Designing a minibinder against a phage protein

The target is a phage protein from bacteria, and the sequence shown may be a single domain of it.

Target sequence: MNGDKKISELLDNYKKPLKKLFKYDKSKARAFDKDSRSKVEGQKGIFVIFNNKQPIFVGQVGGYMTGYKITQKDLNDKLGQFNVKSDSGTARFRRVFAEQNSLDEAETKEIKAENYGLKFQFIKVKGNPSMINILEILALEYAKENDINLYNFL

Starting binder: RYSWKRLRKLLKEFVKYLGLDDIDSDDEFLFYISVFLRFYANGDPDTPPDSEDEEKALEFFRRRFGR

A model of the two together, with the target as the first chain:
Amino acid sequence: MNGDKKISELLDNYKKPLKKLFKYDKSKARAFDKDSRSKVEGQKGIFVIFNNKQPIFVGQVGGYMTGYKITQKDLNDKLGQFNVKSDSGTARFRRVFAEQNSLDEAETKEIKAENYGLKFQFIKVKGNPSMINILEILALEYAKENDINLYNFL
Amino acid sequence: RYSWKRLRKLLKEFVKYLGLDDIDSDDEFLFYISVFLRFYANGDPDTPPDSEDEEKALEFFRRRFGR
């Protein structure tokens, strides 16, 4: 009973926040420049990247990594990886973005999210790396259920 | 039918299989749920399990899906 209740609450409590996460809101969406990202300094959780108001990518920071290690990075650090010329930790995003936008080799090497007007929205999570891992996967499942074609699936 | 309905059912089966109803620690409970979800989403993890409890969780998946 306790476990059944916890599972039901987990899934039911996050369905609405996930709907909001994927719904572009001009008043909440943030640009990728350093000043705009500073709002999420010190925070951990999950995020969605938008291009032209459409959700394109889900990511996280602060969950368990391969080998169950914990990063010291926060949301500002992780989102900043999308805003530098080259970064191996964002390789899938960069490959798919280049393909979707027909970028040539030189343009692909210079992808910075702010230069393409990309925005992000996020859900902050305090204190539990497992909760961040859970939310990332729930967000991906929400996207599949709602036919949201994220780069994560390409 | 819907992925969340199926996911809810599978998570409840997982909880019963591992006896997680008796766990007092929310962190430990959520850890097991996170292992379940990573396997559900991605298949076997790249790294081997590093605890008996994690190994039991992965065994559930192999029995349930890996016939």
């Amino acid at each position: 009973m306790n476990g059944d209740k916890k599972i039901s609450e987990l899934l039911d409590n996050y369905k609405k926040p996930l709907k909001k996460l994927f719904k572009y809101d001009k008043s909440k969406a943030r640009a990728f420049d350093k000043d705009s990202r500073s709002k999420v300094e010190g925070q951990k959780g999950i995020f969605v990247i938008f291009n032209n108001k459409q959700p394109i990518f889900v990511g996280q920071v602060g969950g368990y990594m391969t080998g169950y290690k914990i990063t010291q990075k926060d949301l500002n650090d992780k989102l900043g990886q999308f805003n530098v010329k080259s970064d191996s930790g964002t390789a899938r995003f960069r490959r798919v973005f280049a393909e979707q936008n027909s970028l040539d080799e030189a343009e692909t090497k210079e992808i910075k999210a702010e230069n393409y007007g990309l925005k992000f929205q996020f859900i902050k999570v305090k204190g539990n790396p497992s909760m961040i891992n859970i939310l990332e996967i729930l967000a991906l499942e929400y996207a599949k259920e709602n036919d949201i074609n994220l780069y994560n699936f390409l | 039918r819907y992925s969340w309905k199926r996911l809810r059912k599978l998570l409840k089966e997982f909880v019963k299989y591992l006896g997680l109803d008796d766990i007092d620690s929310d962190d430990e409970f959520l850890f097991y749920i996170s292992v379940f979800l990573r396997f559900y989403a991605n298949g076997d993890p790249d790294t081997p399990p590093d605890s008996e409890d994690e190994e039991k969780a992965l065994e559930f998946f192999r029995r349930r899906f890996g016939r």

All structures and effects described here are predictions from a model, and none has been checked by experiment.

Mutant 1. The starting binder, our first parent, receives L7M, R8Y and L37Q. Its L7 grazes target L138, and its L37 rests on target I134 and I137. Its R8 hydrogen-bonds to target S8, lies against L11 and forms a salt bridge with D12. The mutant ranks far lower, and the parent stays. The model cannot place it on the target with confidence. Losing a charge pair and putting a polar amide against two isoleucines are both plausible costs, but the swaps cannot be judged separately.

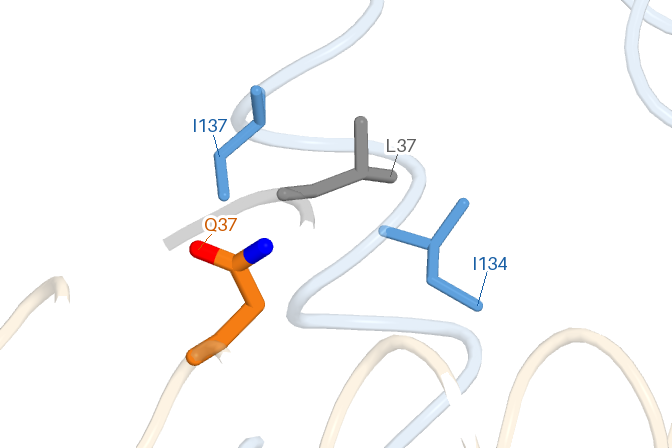
L37Q beside target I134 and I137, with the mutant laid onto the parent's pose, the old side chain in gray, the new one in orange and target residues in blue. Here and below, any dashes link polar atoms that lie close in one sampled model; some don't hold up in repeat predictions, and the text doesn't count them.

Mutant 2. The swaps are R1S, D26E and V35L. Binder R1 has no stable partner, D26 forms a salt bridge with target K6, and V35 brushes target Y68. Predicted affinity is higher, and this mutant becomes the parent. S1 now touches target E145, E26 keeps the bridge, and L35 makes no lasting contact. Binder D21 gains a backbone hydrogen bond with target M1, and binder F29 settles against M1 too, although some packing on target K15, I7 and M131 is lost. A closer fit at the target's N-terminus may explain the gain, but no single swap can claim it.

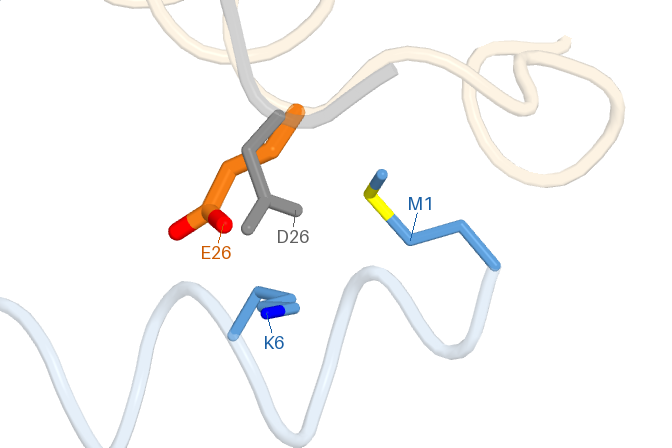
D26E with target M1 and K6.

Mutant 3. S25I changes a binder loop serine that only skims target M1. Computed binding goes down, so the serine stays. I25 has no consistent partner. Binder F29 leaves target M1, while F29 and I33 gain packing on target I7 and binder L30 reaches target M131. This exchange does not clearly explain the drop; perhaps the loop accommodates a small polar residue better than a branched, greasy one.

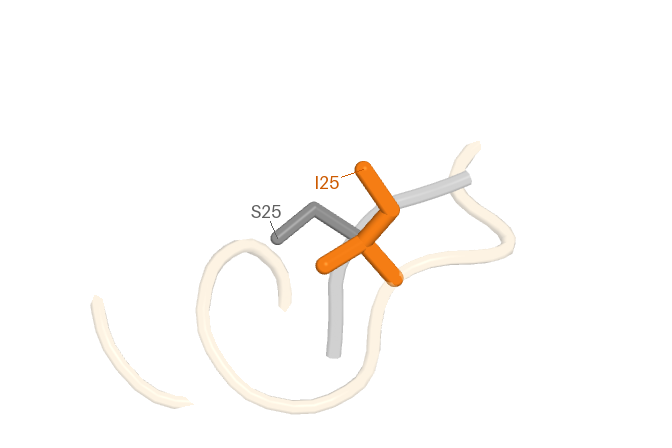
S25I, with no target residue close enough to draw.

Mutant 4. S1H replaces the binder's first residue, which lies against target E145. The mutant ranks about level with the parent and is set aside. H1 makes no stable contact, which suggests that the serine's touch on E145 contributes little.

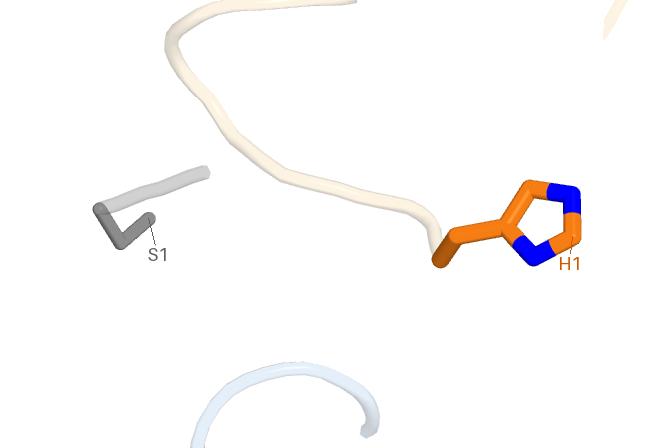
S1H, with the parent laid onto the mutant's pose and no target residue near enough to show.

Mutant 5. S3A removes a hydroxyl from the binder's first helix, where S3 lightly touches target E141 and E145. Predicted affinity is essentially unchanged, and the parent stays. A3 sits against E145, so either small side chain seems to suit this edge of the interface.

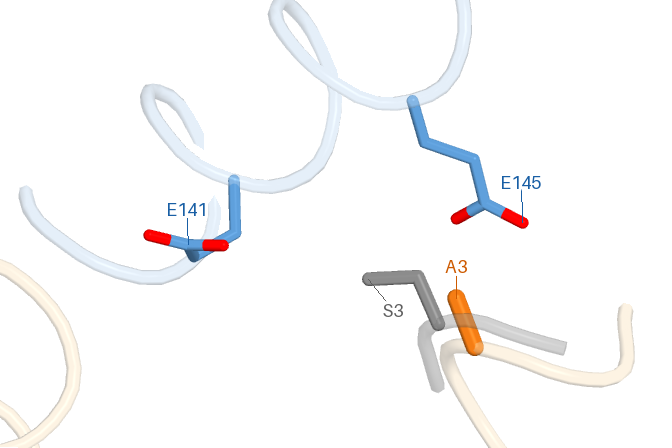
S3A with target E141 and E145.

Mutant 6. R8L, F29L and I33G come together. Binder R8 engages target S8, L11 and D12, F29 covers target M1, G3 and K6, and I33 leans on target I134. The set is predicted to weaken binding greatly and is dropped. No reliable complex emerges. Leucine cannot pair with an aspartate and offers less surface than phenylalanine, while glycine removes a side chain and tends to loosen a helix. Any of these could contribute.

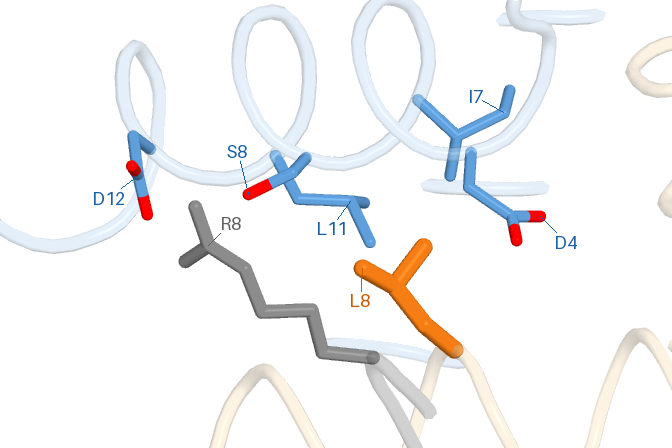
R8L with target D4, I7, S8, L11 and D12.

Mutant 7. The swaps are I23L, E26A and D27E. Binder I23 grazes target M1, E26 pairs with target K6, and D27 hydrogen-bonds to target N128. Computed binding hardly moves, and the parent is retained. L23 and A26 skim M1 and E27 brushes target Y64, so the salt bridge and hydrogen bond are gone. Meanwhile, binder F29 and I33 gain packing on target I7, and L30 on target M131. Either those polar links are worth little, or the added packing makes up for them.

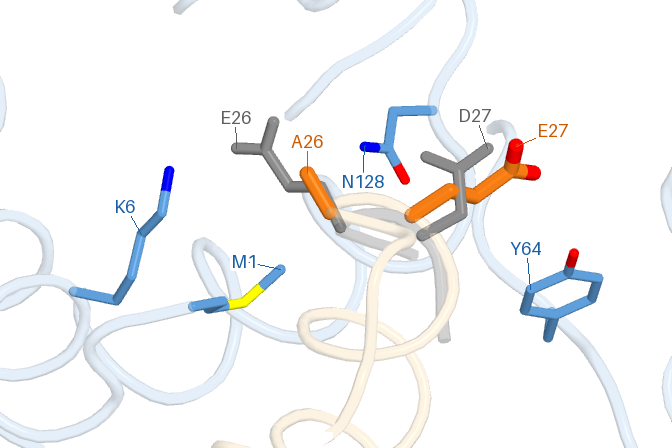
E26A and D27E with target M1, K6, Y64 and N128.

Mutant 8. This one combines L7R, E26R and F29I. Binder L7 lightly touches target L11 and L138, E26 bridges to target K6, and F29 lies over target M1, G3 and K6. It ranks far below the parent and is discarded. Its position on the target is uncertain, leaving only chemical inference. R7 would bring a charge next to leucines, R26 would face a like-charged lysine, and I29 lacks the flat ring. Their individual costs are unknown.

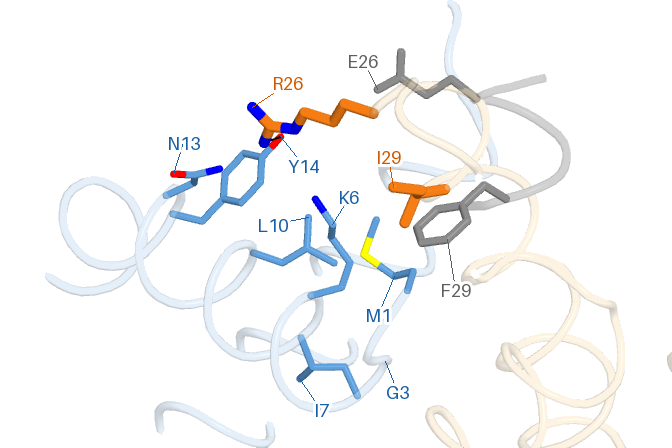
F29I and E26R with target residues including M1, G3, K6, I7 and L10.

Mutant 9. F29E alone changes the binder ring that rests on target M1, G3 and K6. Predicted affinity is much lower, so F29 remains. Again the model finds no convincing arrangement, but here one swap is responsible. A glutamate might seem a good partner for K6, yet this spot probably needs nonpolar surface to cover the methionine, the glycine and the lysine's hydrocarbon stem. The ring may also have mattered in mutants 6 and 8.

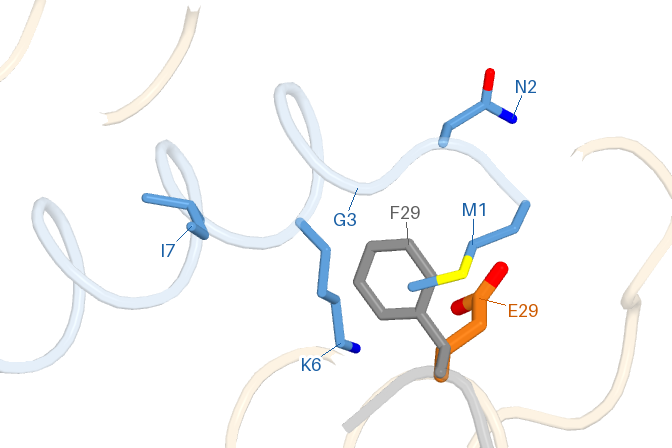
F29E with target M1, N2, G3, K6 and I7.

Mutant 10. R38K changes an arginine in the binder's second helix that grazes target Y68 and I137. The swap is predicted to strengthen binding and gives a new parent. K38 only brushes I137, while elsewhere binder I23 gains a backbone hydrogen bond with target M1. The charge is the same, so the slimmer lysine may simply let the binder seat better. The local contacts offer no firmer explanation.

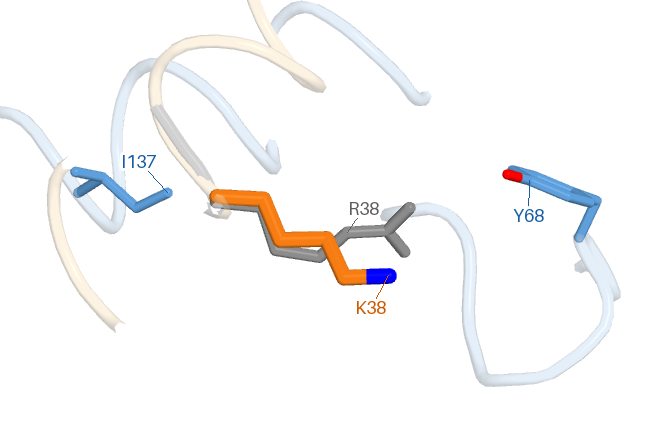
R38K with target Y68 and I137.

Mutant 11. The swaps are K12M, I23A and D24E. Binder K12 lies against target D4, I23 shares a backbone hydrogen bond with target M1, and D24 skims M1. The ranking is much the same, and the parent stays. M12 still touches D4, A23 merely grazes M1, and E24 has no stable partner. Binder E26 loses packing on target K6, while F29 and I33 gain it on target I7. Small gains and losses may cancel.

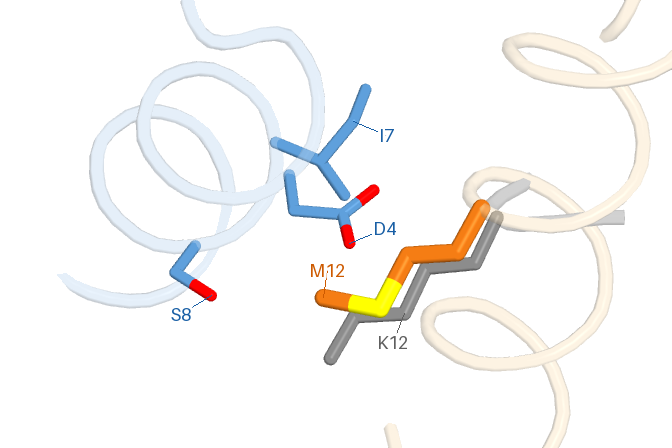
K12M with target D4, I7 and S8.

Mutant 12. I23T is made alone, at the binder loop residue whose backbone bonds to target M1. Computed binding holds steady, and the swap is not adopted here. T23 rests against M1 without that hydrogen bond, while binder Y2 reaches target E145 and binder S51 reaches target Y68. Position 23 seems tolerant, and its backbone bond looks dispensable.

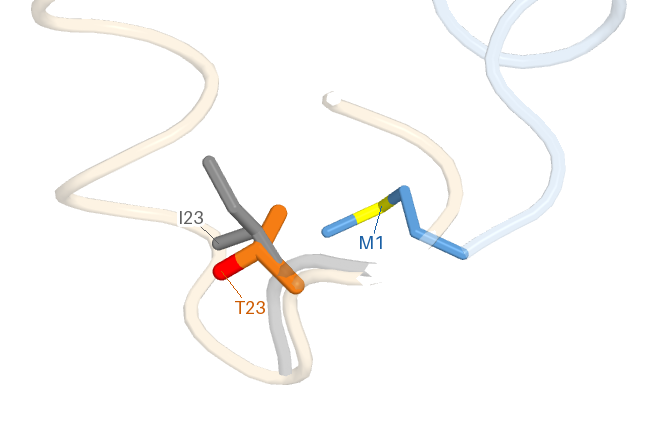
I23T with target M1.

Mutant 13. R8K, I23T and P48K are combined. Binder R8 contacts target S8, L11 and D12 but also sits near the positive charge of target K15. Binder I23 bonds to the backbone of target M1, and P48 has no regular partner. The mutant ranks higher and takes over as parent. K8 keeps the D12 bridge and packs on S8 and L11, with no close approach to K15. T23 grazes M1, and K48 makes no lasting contact. Binder K12 gains a hydrogen bond to target S8 and packing on I7, binder K16 bridges to target D4, and binder E26 loses packing on target K6. Since I23T alone was neutral, better charge matching along the first helix is a plausible reason, though K48 may contribute.

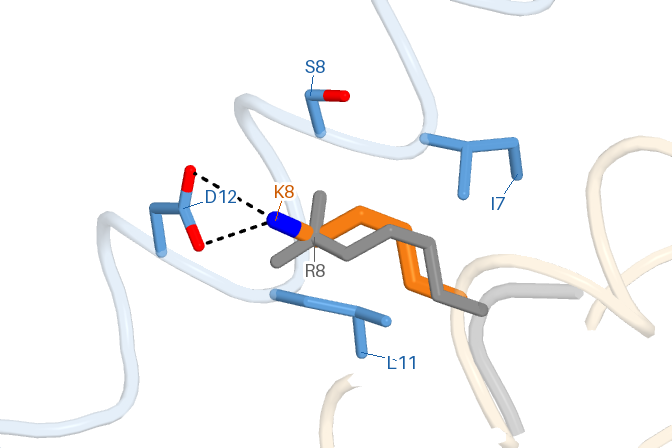
R8K with target I7, S8, L11 and D12.

Mutant 14. R6E, D50E and E55R alter binder residues that have no stable contact with the target. Predicted affinity stays about where it was, as does the parent. The new side chains also find no partner, though binder S1 now touches target K144 and binder L35 rests on target Y68. These charge changes are probably tolerated because they lie outside the interface.

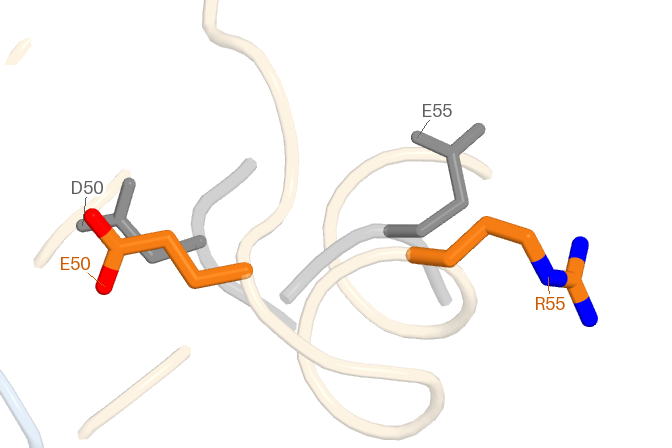
D50E and E55R, with no target residue within drawing range.

Mutant 15. L18A shortens a leucine in the binder's first helix that makes no consistent target contact. The swap is predicted to impair binding and is rejected. A18 has no target partner either, so the contacts do not explain the loss. The leucine may support the binder's own fold and help hold its helices in position.

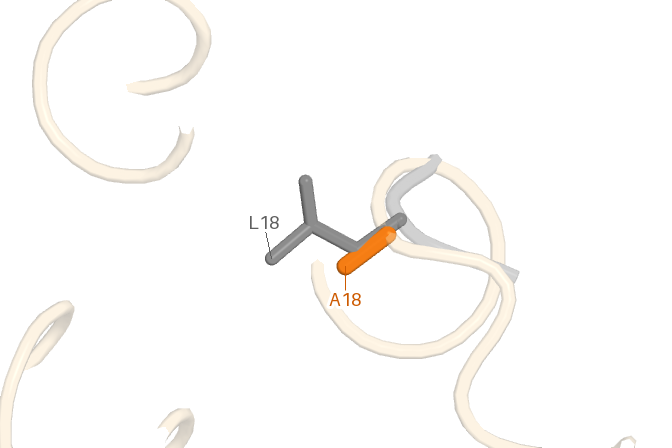
L18A, with no target residue near enough to draw.

Mutant 16. The swaps are K8R, T23I and L35Q. Binder K8 lies on target S8 and L11 and pairs with D12, T23 skims target M1, and L35 brushes target Y68. Computed binding goes down sharply, and the parent is kept. R8 retains those partners and hydrogen-bonds to S8, I23 still grazes M1, and Q35 has no stable contact. Binder K16 loses its bridge to target D4, and binder E54 its packing on target Y68. Earlier parents carried R8 and I23, which casts suspicion on the polar Q35, but undoing R8K may also cost something.

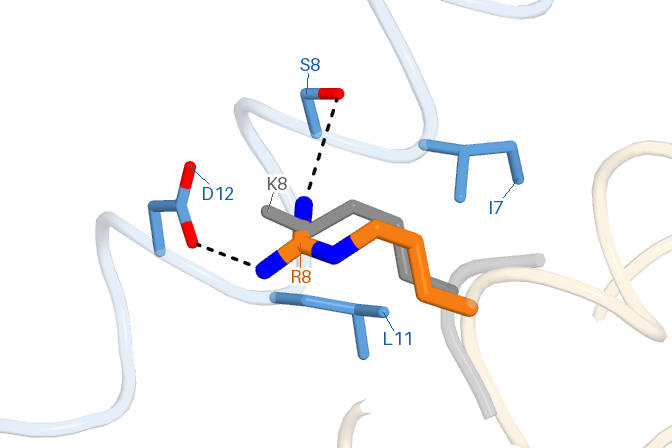
K8R with target I7, S8, L11 and D12.

Mutant 17. L37M changes the binder leucine that sits on target I134, I137 and L138. The mutant ranks about equal to the parent and is not carried forward. M37 contacts the same residues, suggesting that this patch accepts either nonpolar side chain of roughly this size.

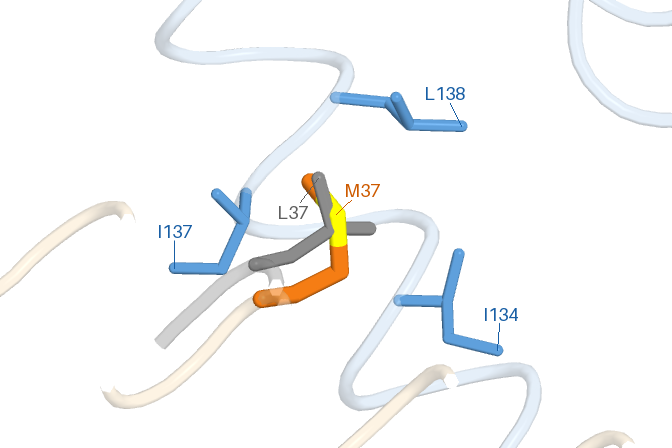
L37M with target I134, I137 and L138.

The best design overall is mutant 13, which carries R1S, R8K, I23T, D26E, V35L, R38K and P48K. It ranks far higher than the starting binder, and its interface is modelled with confidence.

Final binder: SYSWKRLKKLLKEFVKYLGLDDTDSEDEFLFYISLFLKFYANGDPDTKPDSEDEEKALEFFRRRFGR

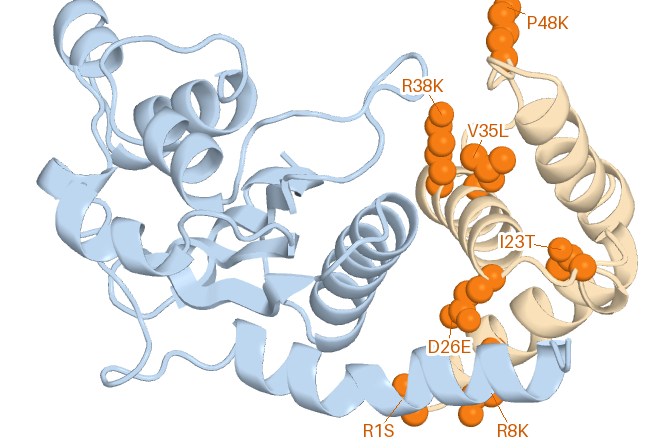
The final complex, with the target in pale blue, the binder in pale orange and side chains that differ from the start as orange spheres.

The predictions favor a binder whose first two helices cover the target's nonpolar surface. The clearest case is binder F29, whose ring lies across target M1, G3, K6 and I7. Binder L30, I33 and leucine or methionine at 37 cover the patch formed by target M131, I134, I137 and L138. Binder W4 rests on target L11, K15, L18 and L138, binder L11 and V15 on target I7, and binder F31 on target Y64 and Y68, although these positions were never varied.

Around this core, the favored design sets binder K8 against target D12, and K12 and K16 near target D4, with lysine also preferred to arginine at binder position 38. Binder E26 and D27 meet target K6 and N128 but appear replaceable, as do binder residues 1, 3 and 23.

The predictions argue against glutamate at binder position 29, isoleucine at 25 and trimming L18, even though the last two positions have little or no target contact. On weaker evidence from combined swaps, they also discourage polar or charged residues at 7, 35 and 37, glycine at 33, a positive charge facing target K6, and removing the positive charge that faces target D12.